The binder covered a patch on a DUF2622 domain-containing protein from Enterobacterales, made up of one face of a helix, the neighboring strands and loops, and the C-terminal tail. It was a nanobody (VHH) of 120 residues, numbered here sequentially rather than by an antibody scheme. All structures and binding effects described below were computed, not measured in a laboratory.

Target sequence: MPEFTVRVELSDPENADYVLLTQKMEKEGFKKEINGLKGKYILPLAEFNYHTETKGHKEVIELAFSIAEKITLNPAILVTEVKNRAWKGLERL

Starting binder: DVQLVESGGGLVQPGGSLRLSCAASGDVSSILVMGWYRQAPGKQRELVATIFVGGSTYYADSVKGRFTISRDNAKNTVYLQMNSLRPEDTAVYYCNARPAINPYGLERYWGQGTLVTVSS

In the starting model, the binder's CDR2 lay against the target's helix around Val19, Thr22 and Glu26, while CDR3 reached Ile42 and the tail at Glu91 and Arg92. Each mutant was built on the current lead, initially this starting binder, and compared with it. Changes always refer to binder residues.

## Mutant 1

Gly54Arg + Ala100Pro was predicted to impair binding and was dropped. In CDR2, the backbone of Gly54 had hydrogen-bonded to the target's Glu26, while Ala100 in CDR3 only grazed the target's Val19 and Leu45. The mutant could not be placed reliably. Arginine might seem a natural partner for glutamate, but it may have crowded a close backbone contact; proline could also have distorted CDR3.

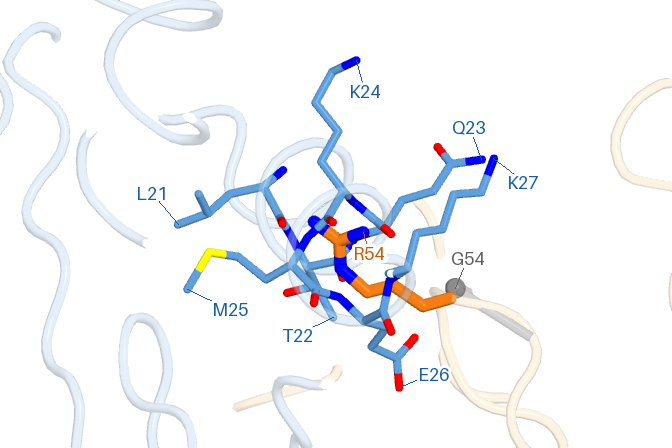
Gly54Arg overlaid on the earlier pose near target Thr22, Gln23 and Glu26, with the old side chain gray, the new one orange and target residues blue. Dashes in these pictures mark polar contacts in a single prediction; the discussion ignores those that don't recur across predictions.

## Mutant 2

Leu32Pro + Gly54Leu + Ser56Tyr was predicted to impair binding, so the starting binder stayed. Leu32 in CDR1 had rested against the target's Thr22 and Lys32, and both Gly54 and Ser56 had hydrogen-bonded to its Glu26. No dependable pose emerged. Bulky replacements for these small residues plausibly obstructed Glu26, though the proline may have contributed.

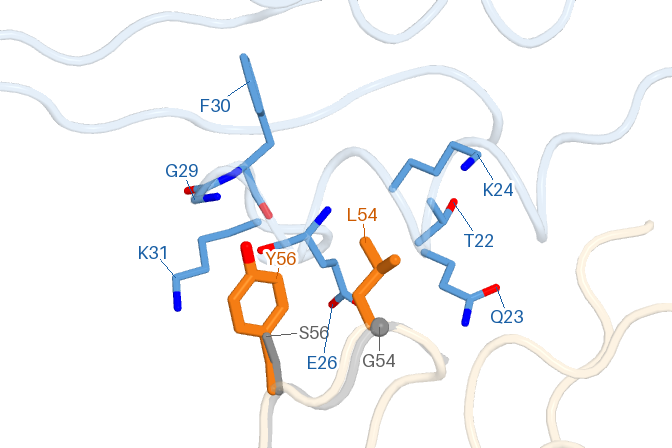
Ser56Tyr and Gly54Leu overlaid on the earlier pose near target Gln23, Glu26 and Lys31.

## Mutant 3

With Ile31Tyr + Leu32Lys + Phe52Leu, the prediction was impaired binding, and none was kept. Ile31 in CDR1 had only brushed the target's Val19, but Phe52 in CDR2 had lain against its Glu26, Lys32 and Leu93. The new arrangement was uncertain. Losing the ring may have left a gap, and the added lysine may have been repelled by the target's own Lys32.

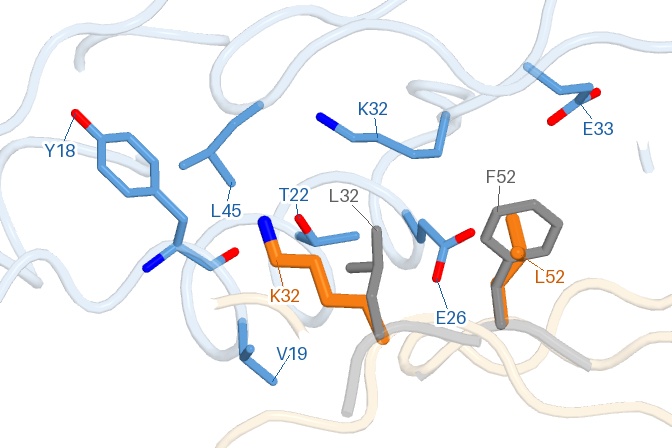
Phe52Leu and Leu32Lys overlaid on the earlier pose near target Thr22, Glu26 and Lys32.

## Mutant 4

Leu32Gln + Phe52Tyr + Arg98Lys was set aside after it was predicted to impair binding. Arg98 in CDR3 had touched the target's Ile42, formed a salt bridge with Glu91 and hydrogen-bonded to the backbone of Arg92. Lysine keeps the charge but lacks arginine's broad hydrogen-bonding group, and the other changes added polarity at packing positions. Without a trustworthy pose, these possible costs could not be separated.

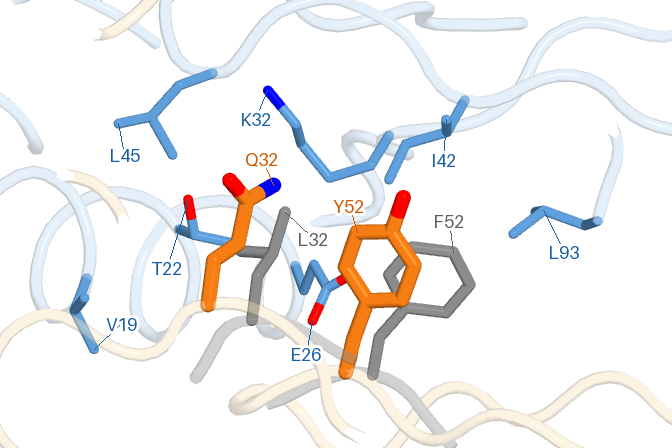
Phe52Tyr and Leu32Gln with target Thr22, Glu26, Lys32 and Leu93.

## Mutant 5

Ser30Leu + Ser56Thr was predicted to improve binding and became the current lead. In CDR1, Leu30 settled against the target's Val19, which serine had hardly reached. Thr56 kept the hydrogen bond to the target's Glu26 and added one through its backbone. More nonpolar contact and a firmer hold on Glu26 probably outweighed the loss of the salt bridge from the binder's Arg98 to Glu91, although neither change was tested alone.

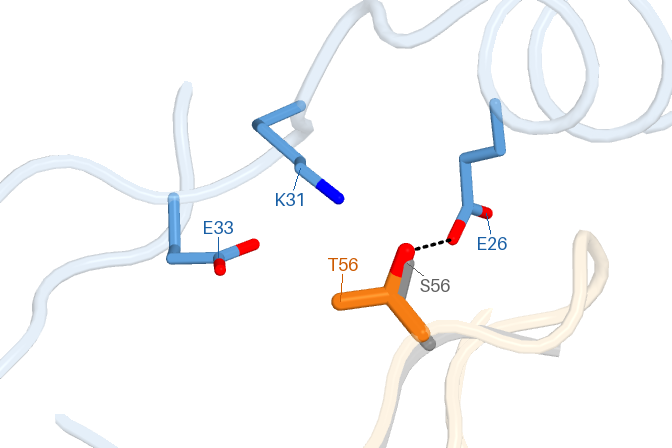
Ser56Thr with target Glu26, Lys31 and Glu33.

## Mutant 6

Gly54Ala + Thr56Ser was predicted to impair binding severely and was discarded. Both positions had hydrogen-bonded to the target's Glu26, and the mutant had no reliable placement. Serine had been compatible with the starting pose, so suspicion fell on alanine: even a methyl group may have been too much at position 54.

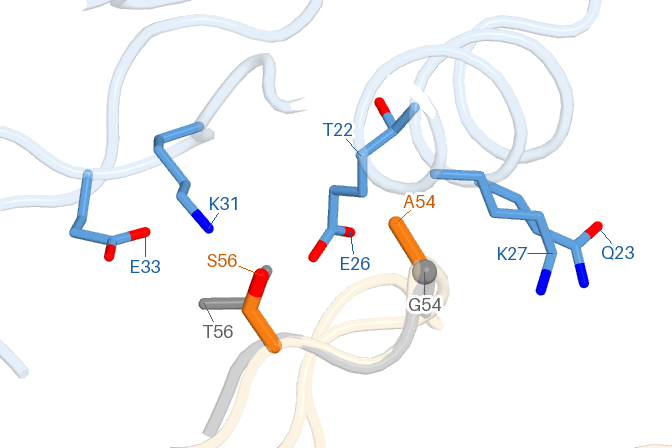
Gly54Ala and Thr56Ser overlaid on the earlier pose near target Gln23, Glu26 and Lys31.

## Mutant 7

A large impairment of binding was predicted for Ile31Thr + Val33Ile, leaving the current lead in place. These CDR1 residues had made only glancing contact with the target's Val19 and Ile42, respectively. The mutant's pose was unresolved, and such light contacts did not explain so large an effect.

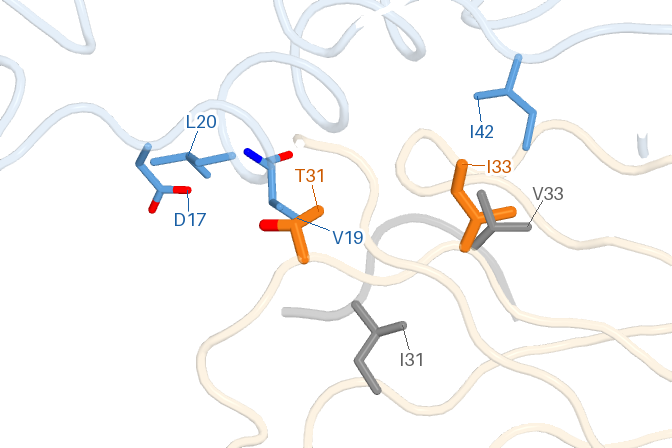
Ile31Thr and Val33Ile overlaid on the earlier pose near target Val19 and Ile42.

## Mutant 8

Leu106Asn + Arg108Tyr was predicted to impair binding sharply and was not retained. Both CDR3 residues had leaned on the target's Glu91, with Arg108 also forming a salt bridge. No credible pose was found. Tyrosine cannot supply that charge pairing, which may have mattered especially because the binder's Arg98 had already lost its own.

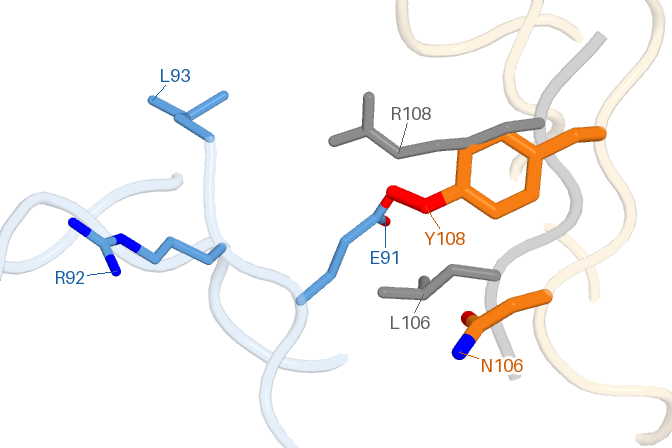
Arg108Tyr and Leu106Asn with target Glu91, Arg92 and Leu93.

## Mutant 9

For Gly54Ile + Leu106Asn, binding was predicted to be heavily impaired, and the current lead stood. The backbone bond to the target's Glu26 and the leucine's contact with Glu91 gave way to an uncertain arrangement. Branched isoleucine is a poor stand-in for glycine, but asparagine at 106 had also appeared in mutant 8, so either could have been responsible.

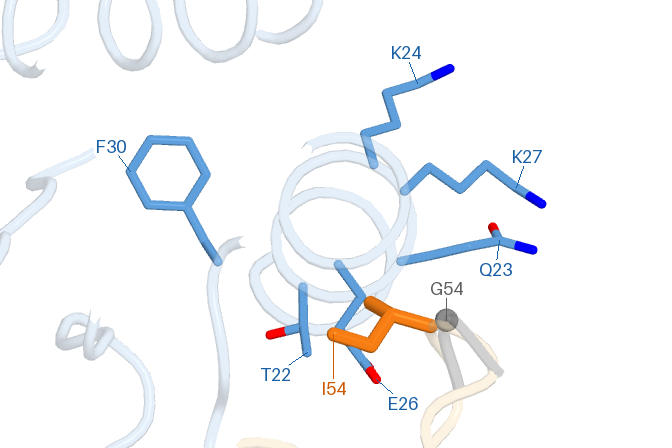
Gly54Ile overlaid on the earlier pose near target Thr22, Gln23 and Glu26.

## Mutant 10

Val53Gln alone was predicted to impair binding greatly and was rejected. This CDR2 valine had nestled among Val19, Thr22 and Gln23 on the target's helix, whereas the glutamine mutant could not be positioned with confidence. The site apparently suited a compact nonpolar group better than a longer, flexible amide that needs hydrogen-bond partners.

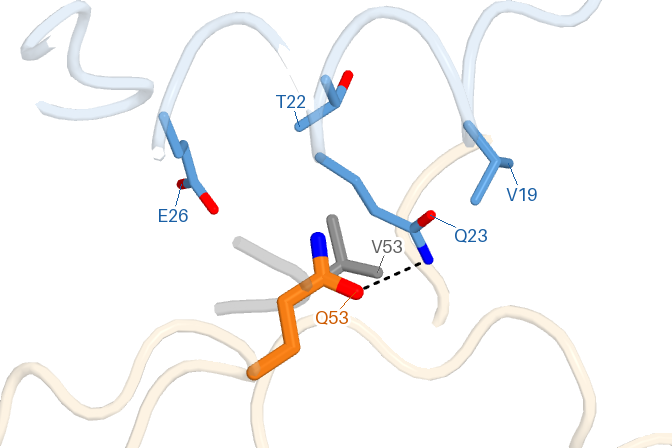
Val53Gln with target Val19, Thr22, Gln23 and Glu26.

## Mutant 11

Phe52Asp was predicted to impair binding drastically, so phenylalanine stayed. In the current lead, its ring had contacted the target's Glu26, Lys32, Ile42 and Leu93, spanning helix, strand and tail. The mutant gave no convincing pose. Aspartate likely forfeited that broad packing while bringing a negative charge near Glu26.

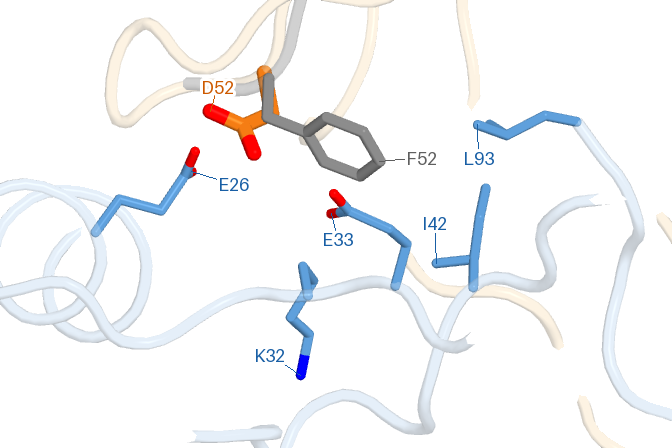
Phe52Asp overlaid on the earlier pose near target Glu26, Lys32, Ile42 and Leu93.

## Mutant 12

Leu32Lys + Arg98Gln + Leu106Pro was predicted to impair binding by a wide margin and was abandoned. The original residues had pressed against the target's Thr22, Ile42 and Glu91, respectively; their replacements could not be located reliably. A charge at a packing site, a shorter side chain at 98 and a proline in CDR3 were all plausible causes.

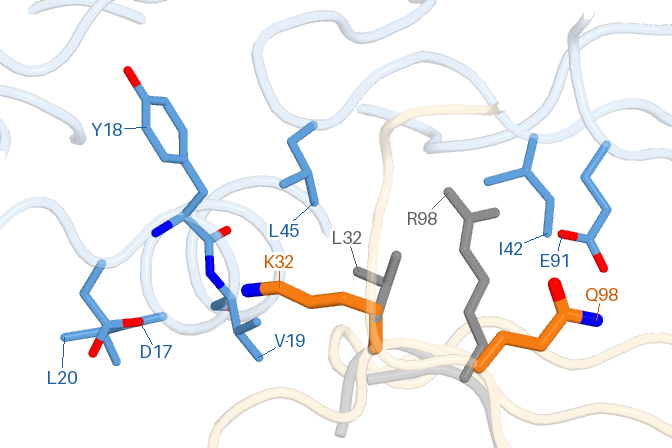
Arg98Gln and Leu32Lys overlaid on the earlier pose near target Val19, Ile42 and Glu91.

## Mutant 13

Pro103Met was predicted to improve binding greatly and became the current lead. The CDR3 proline had made no lasting contact. Methionine lay against the target's Tyr18, Leu45 and Ala46 and formed a backbone-to-backbone hydrogen bond with Leu45. Its flexible nonpolar side chain probably suited this hydrophobic patch, and removing proline also freed a backbone NH.

Elsewhere, the binder's Leu30 gained contact with the target's Asn15 and Ala16, and Arg98 recovered its salt bridge to Glu91 while leaving Ile42. The benefit came from a single change but may have been spread across the interface.

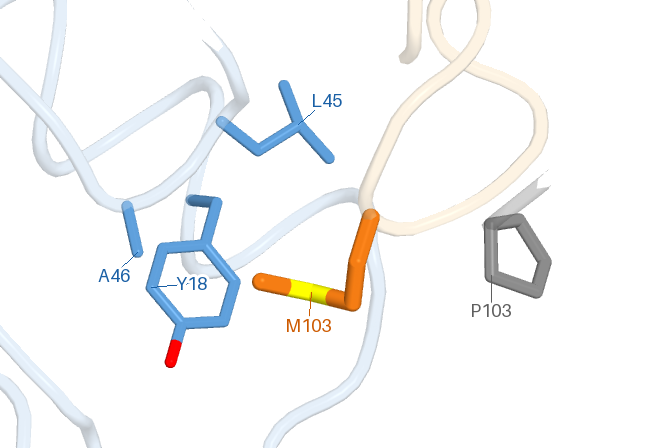
Pro103Met with target Tyr18, Leu45 and Ala46.

## Mutant 14

Improved binding was predicted for Gly55Leu + Tyr58Asn + Ala100Val, and all three were carried forward. In CDR2, Asn58 gave up tyrosine's packing against the target's Glu33 and Leu93, but kept the hydrogen bond to Glu33 and added one to Lys40. An amide both donates and accepts hydrogen bonds, which may have suited this oppositely charged pair.

Val100 kept contact with the target's Leu45 and also reached Asn15, while the binder's Met103 lost Ala46. Leu55, like the glycine before it, only skimmed Glu26. The contacts pointed to positions 58 and 100, but neither was isolated.

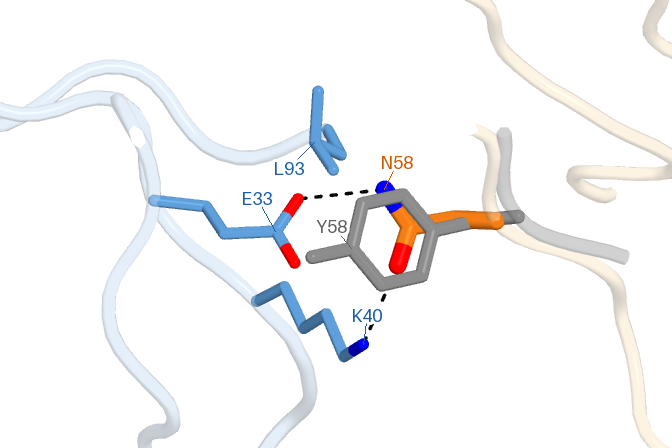
Tyr58Asn with target Glu33, Lys40 and Leu93.

## Mutant 15

Gly54Tyr was predicted to impair binding severely and was not adopted. Glycine's backbone had again been bonded to the target's Glu26, and the mutant lacked a dependable pose. This single change supported the pattern seen with arginine, leucine, alanine and isoleucine: the position seemed to need glycine's small size or unusual backbone freedom.

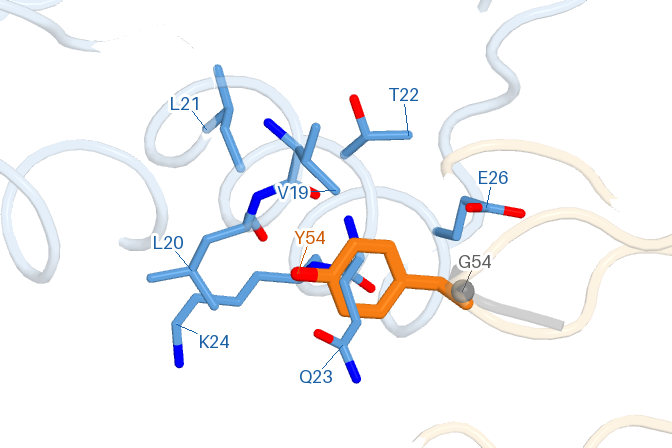
Gly54Tyr overlaid on the earlier pose near target Thr22, Gln23 and Glu26.

## Mutant 16

Leu32Tyr + Leu55Tyr + Thr56Arg was predicted to impair binding substantially, and the current lead was kept. Leu32 had sat against the target's Val19 and Thr22, and Leu55 had scarcely met it. Thr56 had hydrogen-bonded to Glu26 and touched Lys31. With the new pose in doubt, crowding by the larger residues, or repulsion between arginine and the target's Lys31, remained only possibilities.

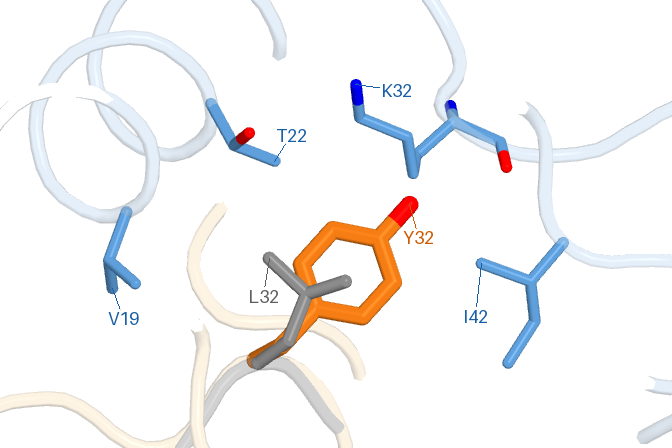
Leu32Tyr overlaid on the earlier pose near target Val19, Thr22 and Lys32.

## Mutant 17

Val33Ile + Arg98Asp + Ile101Gln was dropped, having been predicted to impair binding strongly. Arg98 had paired with the target's Glu91, bonded to the Arg92 backbone and contacted Leu93. Aspartate instead put a negative charge beside Glu91, the likeliest source of harm.

In CDR3, Gln101 lost isoleucine's backbone hydrogen bond to the target's Asn15 and merely brushed residues around Ile42 and Glu91, suggesting a displaced loop. The binder's Leu30, Phe52 and Val100 also lost contacts. New packing by Ile33 against Ile42 and by Arg108 against Glu91 did not compensate.

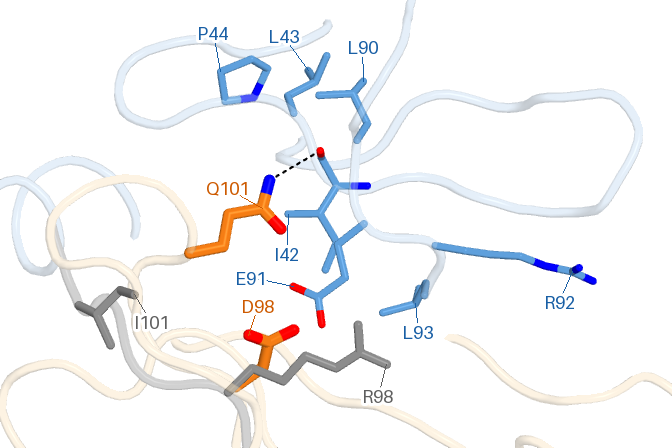
Arg98Asp and Ile101Gln with target Ile42, Glu91, Arg92 and Leu93.

## Mutant 18

Leu32Phe + Val33Phe was predicted to impair binding and was not kept. Phe32 left the target's Val19 but retained Thr22 and reached Lys32, Ile42 and Leu45. Phe33 lay against Ile42 and Leu93, which valine had only grazed. Elsewhere, the binder's Leu30 moved from Asn15 and Ala16 to Val19, Asn58 lost its packing with Lys40, and Leu47 and Met103 gained contacts. The rings may have shifted the fit unfavorably, but the contacts alone did not explain the result.

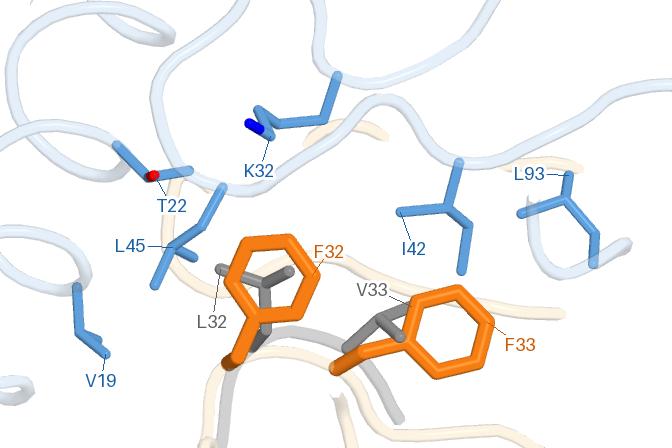
Leu32Phe and Val33Phe with target Thr22, Ile42, Leu45 and Leu93.

## Mutant 19

Val33Leu + Pro99Ala + Ile101Ala was predicted to improve binding and became the current lead. Leu33 made firm contact with the target's Ile42. Position 99 had no persistent contact before or after, and Ala101 preserved the backbone hydrogen bond to the target's Asn15. The binder's Arg108 gained packing against Glu91, while Phe52 lost Ile42 and Leu106 lost Glu91.

Leucine may have filled the space well, though isoleucine and phenylalanine had also reached Ile42 in mutants that fared worse. The alanines may equally have helped by relaxing CDR3.

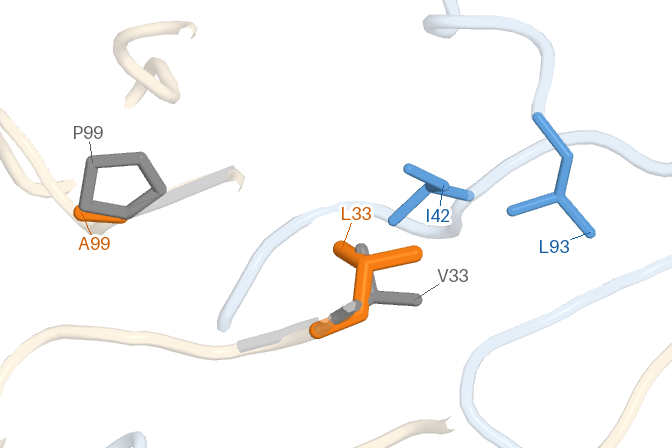
Val33Leu and Pro99Ala with target Ile42 and Leu93.

## The resulting design and the target's preferences

Mutant 19 was the best design overall, with a confidently modelled interface and far better predicted binding than the start. It carried Ser30Leu + Val33Leu + Gly55Leu + Ser56Thr + Tyr58Asn + Pro99Ala + Ala100Val + Ile101Ala + Pro103Met.

Final binder: DVQLVESGGGLVQPGGSLRLSCAASGDVSLILLMGWYRQAPGKQRELVATIFVGLTTNYADSVKGRFTISRDNAKNTVYLQMNSLRPEDTAVYYCNARAVANMYGLERYWGQGTLVTVSS

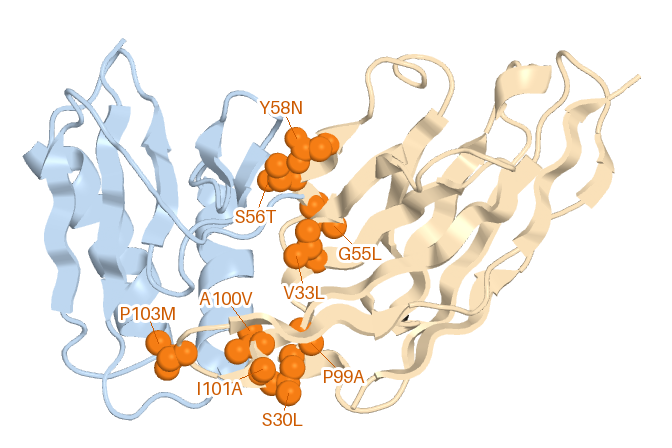
The final complex, with the target pale blue, the binder pale orange and side chains that differ from the start as orange spheres.

The predictions favored a close-fitting CDR2: an aromatic Phe52 spanning the target's Glu26, Lys32 and Leu93, a compact nonpolar Val53 against the helix, and Gly54 and a small hydroxyl-bearing Thr56 bonding to Glu26. In CDR3, they favored a flexible hydrophobic Met103 against the target's Tyr18 and Leu45. Single changes backed the choices at 52, 53, 54 and 103.

Evidence from combined changes favored leucines at binder positions 30, 32 and 33, a polar Asn58 facing the target's Glu33 and Lys40, small nonpolar residues at 100 and 101 near its Asn15, and arginines at 98 and 108 facing its Glu91. The predictions argued against any side chain at 54, acidic residues at 52 or 98, and a long polar residue at 53. More tentatively, they disfavored polar or aromatic replacements for Leu32, even when a ring touched more of the target.